Student: The target is the cell division protein ZipA from Gammaproteobacteria: MNMLGTLYFMTGKMGAGKSTFAERYAREHSVALISEDAWLAALYPDEIRNFSDFLDRHKRLLSVMQPHIQSLLQVGTSVILDFPANTVAARQGFKQLAEAVGANHQLFHLDVADELCLSRLETRRTEQPERAHFDTPEVFEQVTALFEEPTSDEALNVTVVTHTG

The starting design is an 85-residue minibinder: METAEEILKRIREEVEKIIEKFGGNKESRAAAMFIIQNIFDDYLFVLFLFDDDEEVSKELKKLEKLVSEKFDPEIVREARKFLRD

In silico complex, binder last:
């Protein structure tokens, strides 16, 4: 009789602090952190040279990551994913991955006001000038247009996380 | 729950919209590529749960060709560099 791990994943707008939250949560709660971006960078430095490489390297990584996540859950290790989950389809994909091995899931909804997200992006592009073209209000607006607010129809276990000021 | 076909159609529609809106100059194209990568980032995990689906692979190749025809490799590398920070 083995307790299965729980699969944690996050949704939140650009600038909401998802990666920082995941790192802290993993450190404080005996949860394995898996970061898509960190693994791509470590495994494939300088290999994503065009869009074909972008798709191929994501496919390669995910083909290993998906069964690896499941094996961790099966031995009772909980996992938090620093992966994009801002669409219904993405969140359902993560839920399905956990359900396929009988594991539970939990979504952290980082429900941070747009104004605070924009303020954090402004600070970040000031501190990291190389991000100036990407941490902008225009990019925020376009990426946020793709964000799908979690709803009860998704049948997810949701914990809302908010920040003030 | 969306099917792979529905997801791929949505990706194409959003990519085409971004290309139309931001295709005019180099600065806009870099931002467009960043946004396009965000679109794909939200869907690739679930699309690859449909492993070995020939139609998914075929449609992804069509999308790859569309993006590659509109954006130089240099722009792809530049946008990718900062998604990972």
């Amino acid at each position: 009789m083995n307790m299965l791990g729980t699969l944690y994943f996050m949704t939140g707008k650009m600038g909401a602090g998802k990666s920082t939250f995941a790192e802290r949560y993993a450190r404080e709660h005996s949860v394995a952190l898996i970061s898509e971006d960190a693994w791509l960078a470590a495994l494939y430095p300088d290999e994503i040279r065009n869009f074909s490489d972008f798709l191929d390297r994501h496919k390669r990584l995910l083909s290993v990551m998906q069964p690896h996540i499941q094996s961790l859950l099966q031995v009772g290790t909980s996992v938090i994913l620093d992966f994009p989950a801002n669409t219904v389809a993405a969140r359902q994909g993560f839920k399905q991955l956990a359900e396929a091995v009988g594991a539970n899931h939990q979504l952290f909804h980082l429900d941070v006001a747009d104004e605070l997200c924009l303020s954090r992006l402004e600070t970040r592009r000031t501190e990291q000038p190389e991000r100036a073209h990407f941490d902008t209000p225009e990019v925020f607006e376009q990426v946020t247009a793709l964000f799908e607010e979690p709803t009860s129809d998704e049948a997810l276990n949701v914990t809302v996380v908010t920040h003030t000021g | 729950m969306e099917t792979a076909e529905e997801i791929l159609k949505r990706i194409r529609e959003e990519v085409e919209k971004i290309i139309e809106k931001f295709g005019g100059n180099k600065e806009s194209r870099a931002a467009a590529m960043f946004i396009i990568q965000n679109i794909f980032d939200d869907y690739l995990f679930v699309l690859f749960l449909f492993d070995d689906d020939e139609e998914v692979s075929k449609e992804l190749k069509k999308l790859e060709k569309l993006v590659s025809e509109k954006f130089d490799p240099e722009i792809v590398r530049e946008a990718r560099k900062f998604l990972r920070d």

Where does it sit?

Tutor: Its second helix runs between the target's Phe134 and Leu62, with its other helices touching alongside. All structures and outcomes here are computed, with no experimental confirmation. Each mutant is compared with the baseline, the best design so far, which changes only when a mutant beats it.

Student: What if the binder's lysine 21 goes to leucine, phenylalanine 45 to leucine and aspartate 85 to serine?

Tutor: Predicted binding is far weaker. In helix 2, Phe45 fills a largely hydrophobic target pocket of Leu62, Gln66, Phe83, Gly93, Phe94 and Leu97. Leucine meets only the target's Ala89, which may explain much of the loss. The other new residues merely graze the surface.

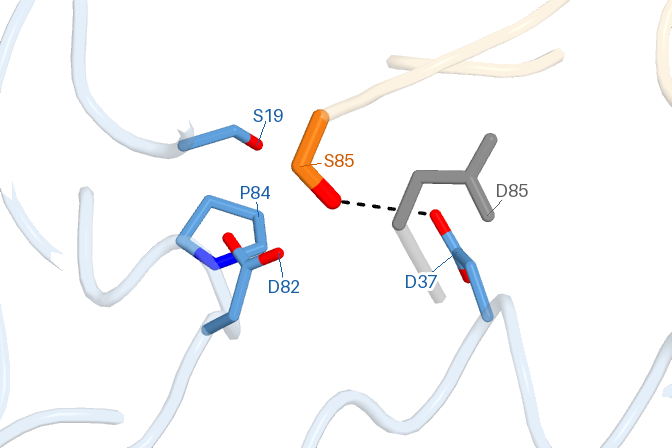
Aspartate 85 to serine near target Ser19 and Asp37, with the old side chain gray, the new orange and target residues blue. These views use one predicted model apiece and draw its polar contacts as dashes; the text follows the consensus of the predictions, so the two can differ.

Student: And phenylalanine 45 to valine, with arginine 84 to asparagine?

Tutor: That is predicted to be harmful. Valine, probably too short for the pocket, reaches only the target's Phe94. In the binder's tail, Asn84 loses arginine's contact with target Asp37.

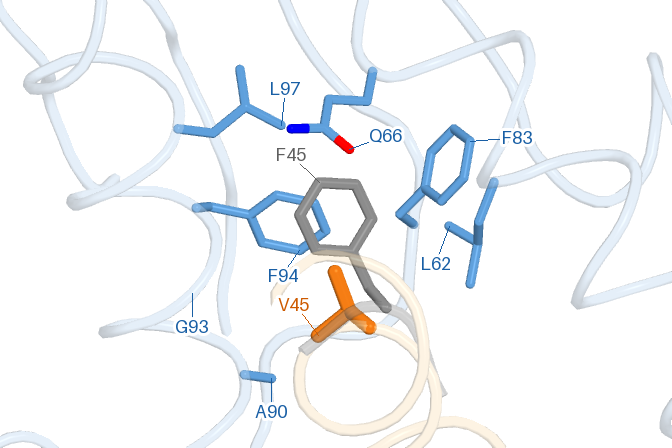
Phenylalanine 45 to valine among target Leu62, Phe83, Phe94 and Leu97.

Student: What about aspartate 41 to glutamate, leucine 44 to isoleucine and phenylalanine 45 to tyrosine?

Tutor: These helix 2 swaps are predicted to weaken binding. Asp41 already lies near the target's acidic Glu36, and glutamate approaches Asp37 too. Isoleucine loses target Leu55, while tyrosine misses the pocket's hydrophobic side chains, perhaps because its hydroxyl is awkward to bury.

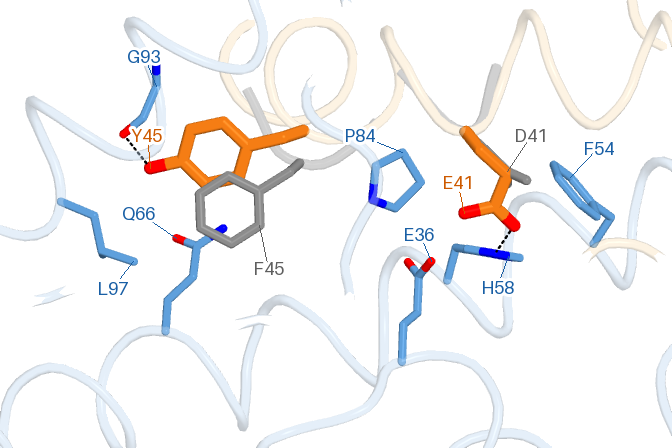
Phenylalanine 45 to tyrosine and aspartate 41 to glutamate, with target Glu36, His58 and Gln66.

Student: Glutamate 14 to leucine and arginine 84 to alanine?

Tutor: Predicted binding is much weaker. In helix 1, position 14 leaves the target's Leu146, while Ala84 trades target Asp37 for a backbone hydrogen bond to Arg131. The binder shifts, breaking its Arg10 salt bridge with target Glu148.

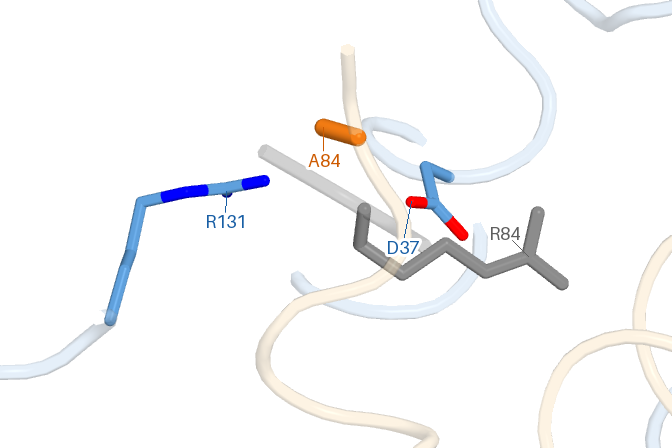
Arginine 84 to alanine near target Asp37 and Arg131.

Student: How about phenylalanine 22 to glutamine, alanine 79 to phenylalanine and arginine 84 to leucine?

Tutor: This mutant is predicted to be harmful. Phe79, in helix 4, settles against the target's Phe134, but loop position 22 gives up target Glu138 and Gln142, and Leu84 finds no steady partner.

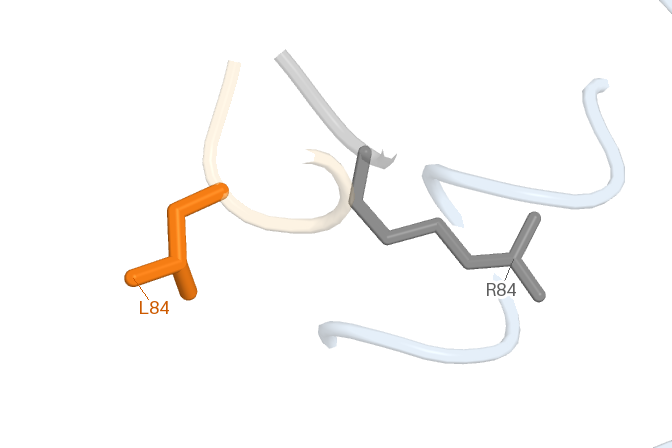
Arginine 84 to leucine, with no target residue close enough to draw.

Student: Phenylalanine 40 to tyrosine, aspartate 42 to serine and glutamate 64 to aspartate?

Tutor: They are predicted to weaken binding greatly. Ser42 loses aspartate's hydrogen bonds to the target loop spanning Ala85 to Thr87. Both Tyr40 and helix 3's Asp64 lose target Leu55, and the binder moves, possibly for want of these anchors.

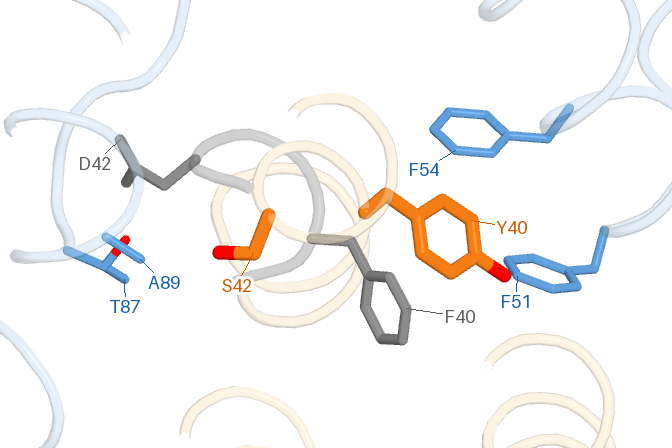
Aspartate 42 to serine and phenylalanine 40 to tyrosine, with target Phe51, Phe54 and Thr87.

Student: Suppose aspartate 42 to serine comes with tyrosine 43 to tryptophan and alanine 79 to asparagine?

Tutor: Predicted binding is weaker. Serine keeps a backbone hydrogen bond to target Thr87 but none to Ala85 or Asn86, suggesting that this loop suits a carboxylate. Trp43 loses target Ala89, although Asn79 rests against target Phe134.

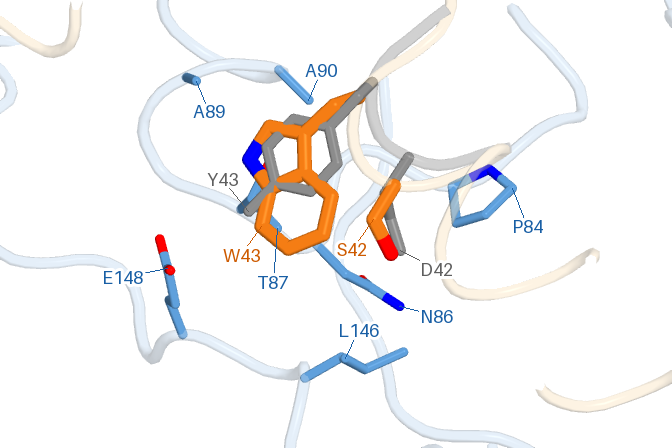
Aspartate 42 to serine and tyrosine 43 to tryptophan beside target Asn86, Thr87 and Ala89.

Student: Valine 76 to threonine and arginine 80 to glycine?

Tutor: This helix 4 pair is predicted to be harmless, with no gain, so the baseline stays. Threonine, shaped like valine, keeps the target's Asn50 and Phe51. Glycine drops arginine's contacts with target Ile48 and Phe54, which seem dispensable.

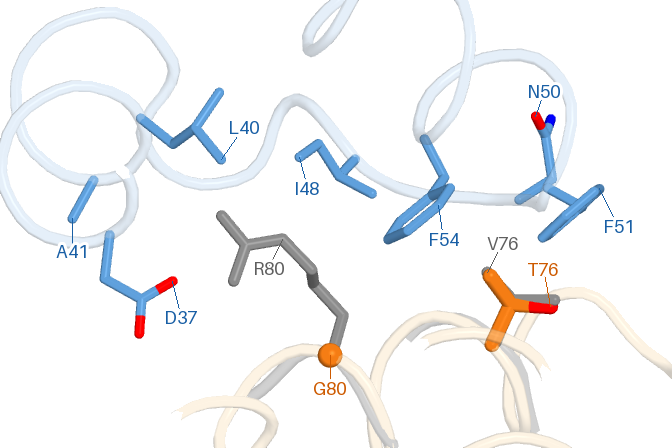
Valine 76 to threonine and arginine 80 to glycine, with target Ile48, Asn50, Phe51 and Phe54.

Student: In the tail, what of leucine 83 to phenylalanine and aspartate 85 to glutamate?

Tutor: They are predicted to be very harmful. Position 83 still only brushes target Asp37, and Glu85 gains a salt bridge with target Arg124. Some distant packing disappears, but the local contacts don't explain the result.

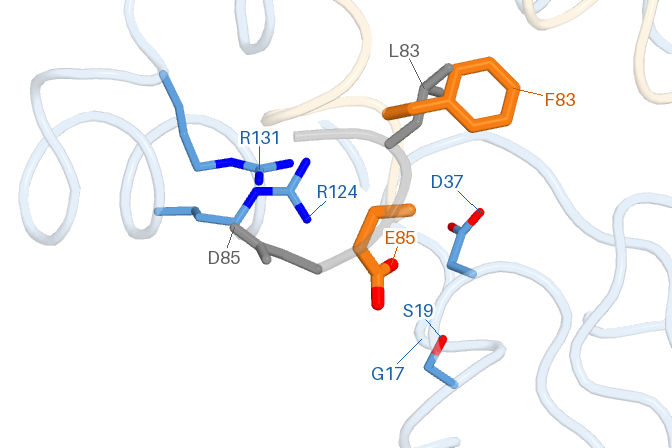
Aspartate 85 to glutamate and leucine 83 to phenylalanine near target Asp37 and Arg124.

Student: Aspartate 41 to isoleucine, proline 73 to leucine and aspartate 85 to glutamine?

Tutor: Predicted binding is far weaker. Leu73 adds target Arg49, and Gln85 hydrogen-bonds to target Arg124. Isoleucine removes the charge beside target Glu36 but sacrifices the hydrogen bond to His58, which may matter more.

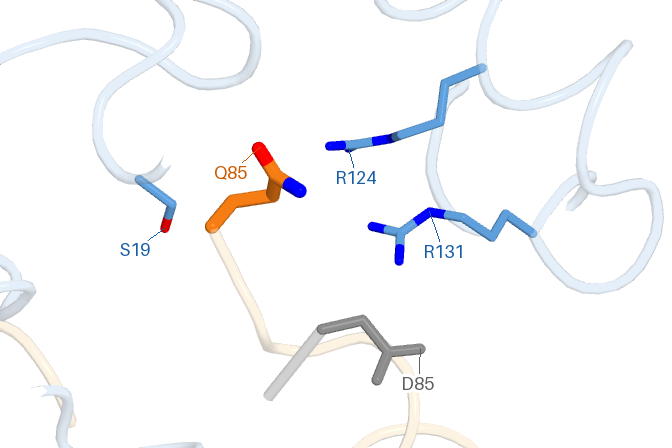
Aspartate 85 to glutamine near target Ser19, Arg124 and Arg131.

Student: And phenylalanine 40 to leucine with valine 46 to glycine?

Tutor: These are predicted to weaken binding. Leu40 keeps the target's Phe51 and Phe54 but misses Leu55. Gly46 loses target Ala89 and Gly93, and its flexibility may also loosen helix 2.

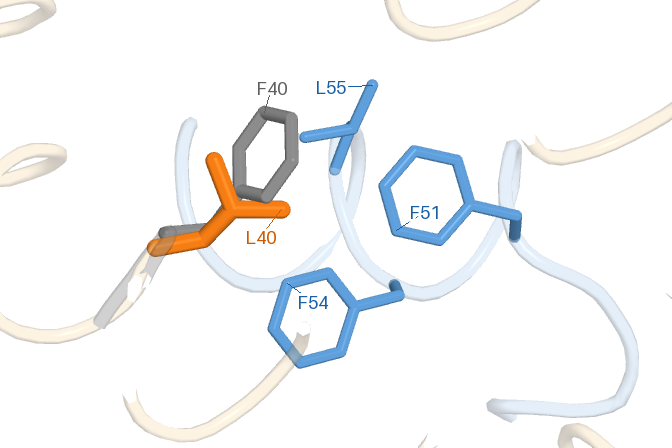
Phenylalanine 40 to leucine beside target Phe51, Phe54 and Leu55.

Student: Alanine 31 to phenylalanine and phenylalanine 48 to glutamate, both in helix 2?

Tutor: The pair is predicted to be very harmful. Phe31 reaches target Glu138, Val139 and Gln142, where alanine hardly touched. Glu48 turns packing against target Lys59 into a salt bridge. These apparent gains leave the outcome unexplained.

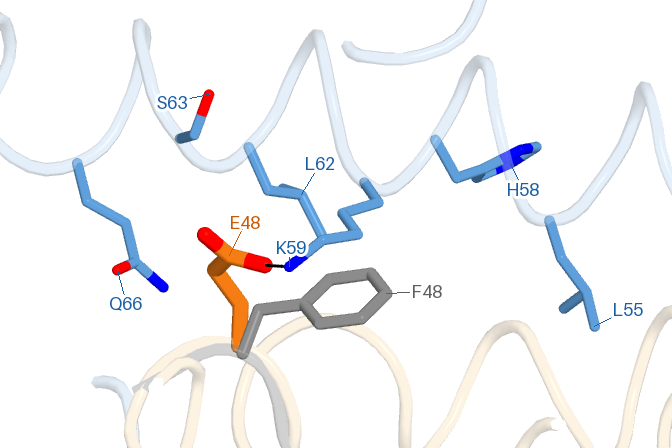
Phenylalanine 48 to glutamate with target Lys59, Leu62, Ser63 and Gln66.

Student: Alanine 31 to glutamine and phenylalanine 48 to asparagine?

Tutor: Predicted binding is stronger, and this mutant becomes the baseline. Gln31 hydrogen-bonds to the backbone of target His133 and rests on Val139. Asn48 keeps target Leu62 while adding hydrogen bonds to Lys59 and Gln66. Neutral amides, which both donate and accept hydrogen bonds, seem to suit these spots, though neither swap can be credited alone.

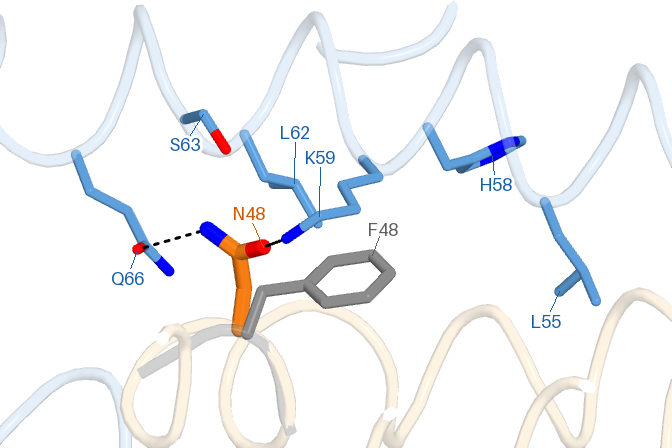
Phenylalanine 48 to asparagine with target Lys59, Leu62, Ser63 and Gln66.

Student: From there, valine 46 to glutamate, aspartate 51 to arginine and arginine 80 to tyrosine?

Tutor: Together they are predicted to be helpful, and all join the baseline. Glu46 keeps valine's packing and adds a hydrogen bond to the backbone of target Gly93. Loop position 51 exchanges a salt bridge with target Lys59 for contact with Ser63 and a hydrogen bond to Gln66. Tyr80 spans target Ile48 and Phe54, whereas arginine in the previous baseline meets only Ile48.

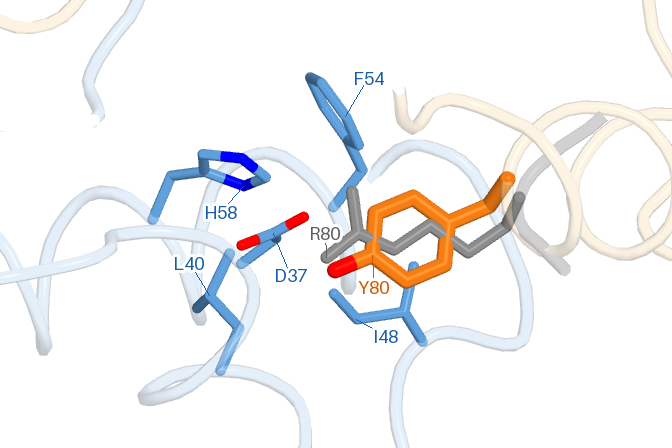
Arginine 80 to tyrosine near target Ile48 and Phe54.

Student: What about phenylalanine 45 to tyrosine, arginine 51 to aspartate and arginine 84 to leucine?

Tutor: Predicted binding is much weaker. Tyr45 hydrogen-bonds to the backbone of target Gly93 but loses Phe83 and Leu97 in the pocket. Asp51 trades target Gln66 for its old Lys59 salt bridge, and uncharged Leu84 cannot keep the baseline's salt bridge with target Asp37.

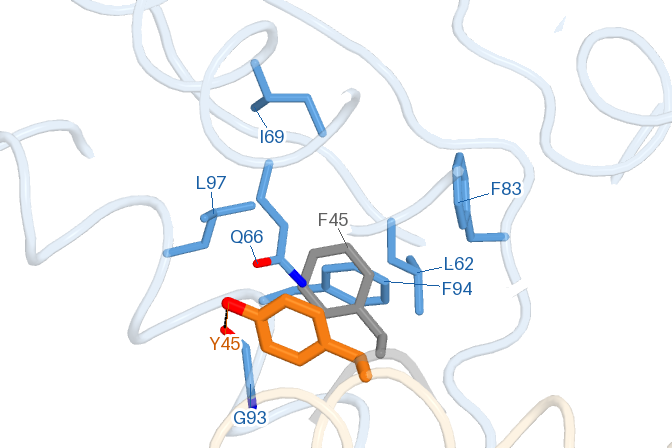
Phenylalanine 45 to tyrosine among target Leu62, Phe83, Gly93 and Leu97.

Student: Glutamine 31 to serine and asparagine 48 to phenylalanine?

Tutor: That is predicted to be harmful. Serine still bonds to the backbone of target His133 but falls short of Val139. Phenylalanine packs against the target yet cannot make asparagine's hydrogen bonds, which in this baseline go to target Ser63 and Gln66.

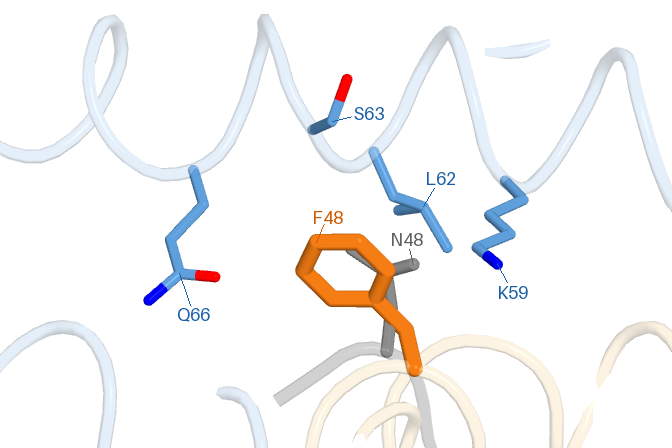
Asparagine 48 to phenylalanine with target Lys59, Leu62, Ser63 and Gln66.

Student: Glutamate 27 to glutamine, arginine 77 to tryptophan and alanine 79 to tyrosine?

Tutor: They are predicted to weaken binding sharply. Gln27 and Trp77 keep their target partners, His133 and Arg49. Tyr79 presses on target Phe134, while the binder's neighbouring Glu78 loses both His133 and Phe134. The added bulk may unsettle helix 4.

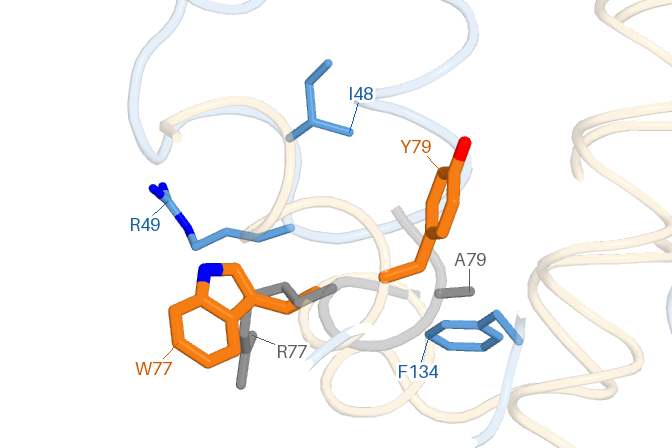
Arginine 77 to tryptophan and alanine 79 to tyrosine near target Arg49 and Phe134.

Student: Which design comes out best overall?

Tutor: The one carrying Gln31, Glu46, Asn48, Arg51 and Tyr80, with stronger predicted binding than the start: METAEEILKRIREEVEKIIEKFGGNKESRAQAMFIIQNIFDDYLFELNLFRDDEEVSKELKKLEKLVSEKFDPEIVREAYKFLRD

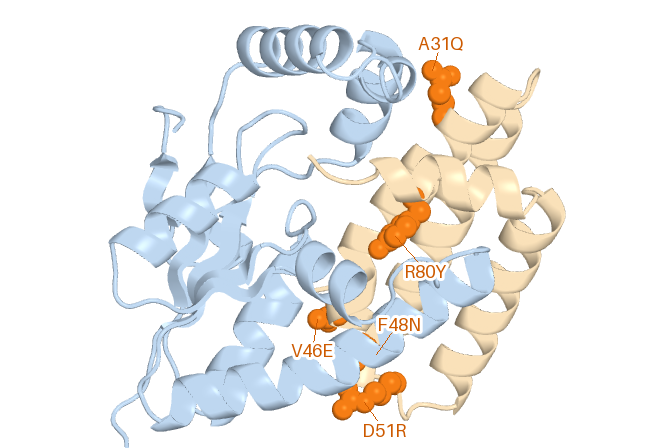
The final complex, with the target pale blue, the binder pale orange and side chains that differ from the start as orange spheres.

Student: So what does this target want from a binder?

Tutor: The swaps come in groups, so each preference is an inference. The predictions favor an interface carried by helix 2, with Phe45 in the hydrophobic pocket, Phe40 against target Phe51, Phe54 and Leu55, Asp41 bonding to target His58, and Asp42 holding the target's Asn86 loop.

Around that core, they favor side chains that both pack and hydrogen-bond: amides at binder positions 31 and 48, glutamate at 46 and arginine at 51. Arg84 is best kept beside target Asp37, while binder position 80 appears tolerant.

They disfavor shrinking Phe45 or Phe40, adding a hydroxyl to either, putting serine at 42 and enlarging Ala79. Nor is a new salt bridge enough, since mutants gaining one at binder position 48 or 85 still have far weaker predicted binding.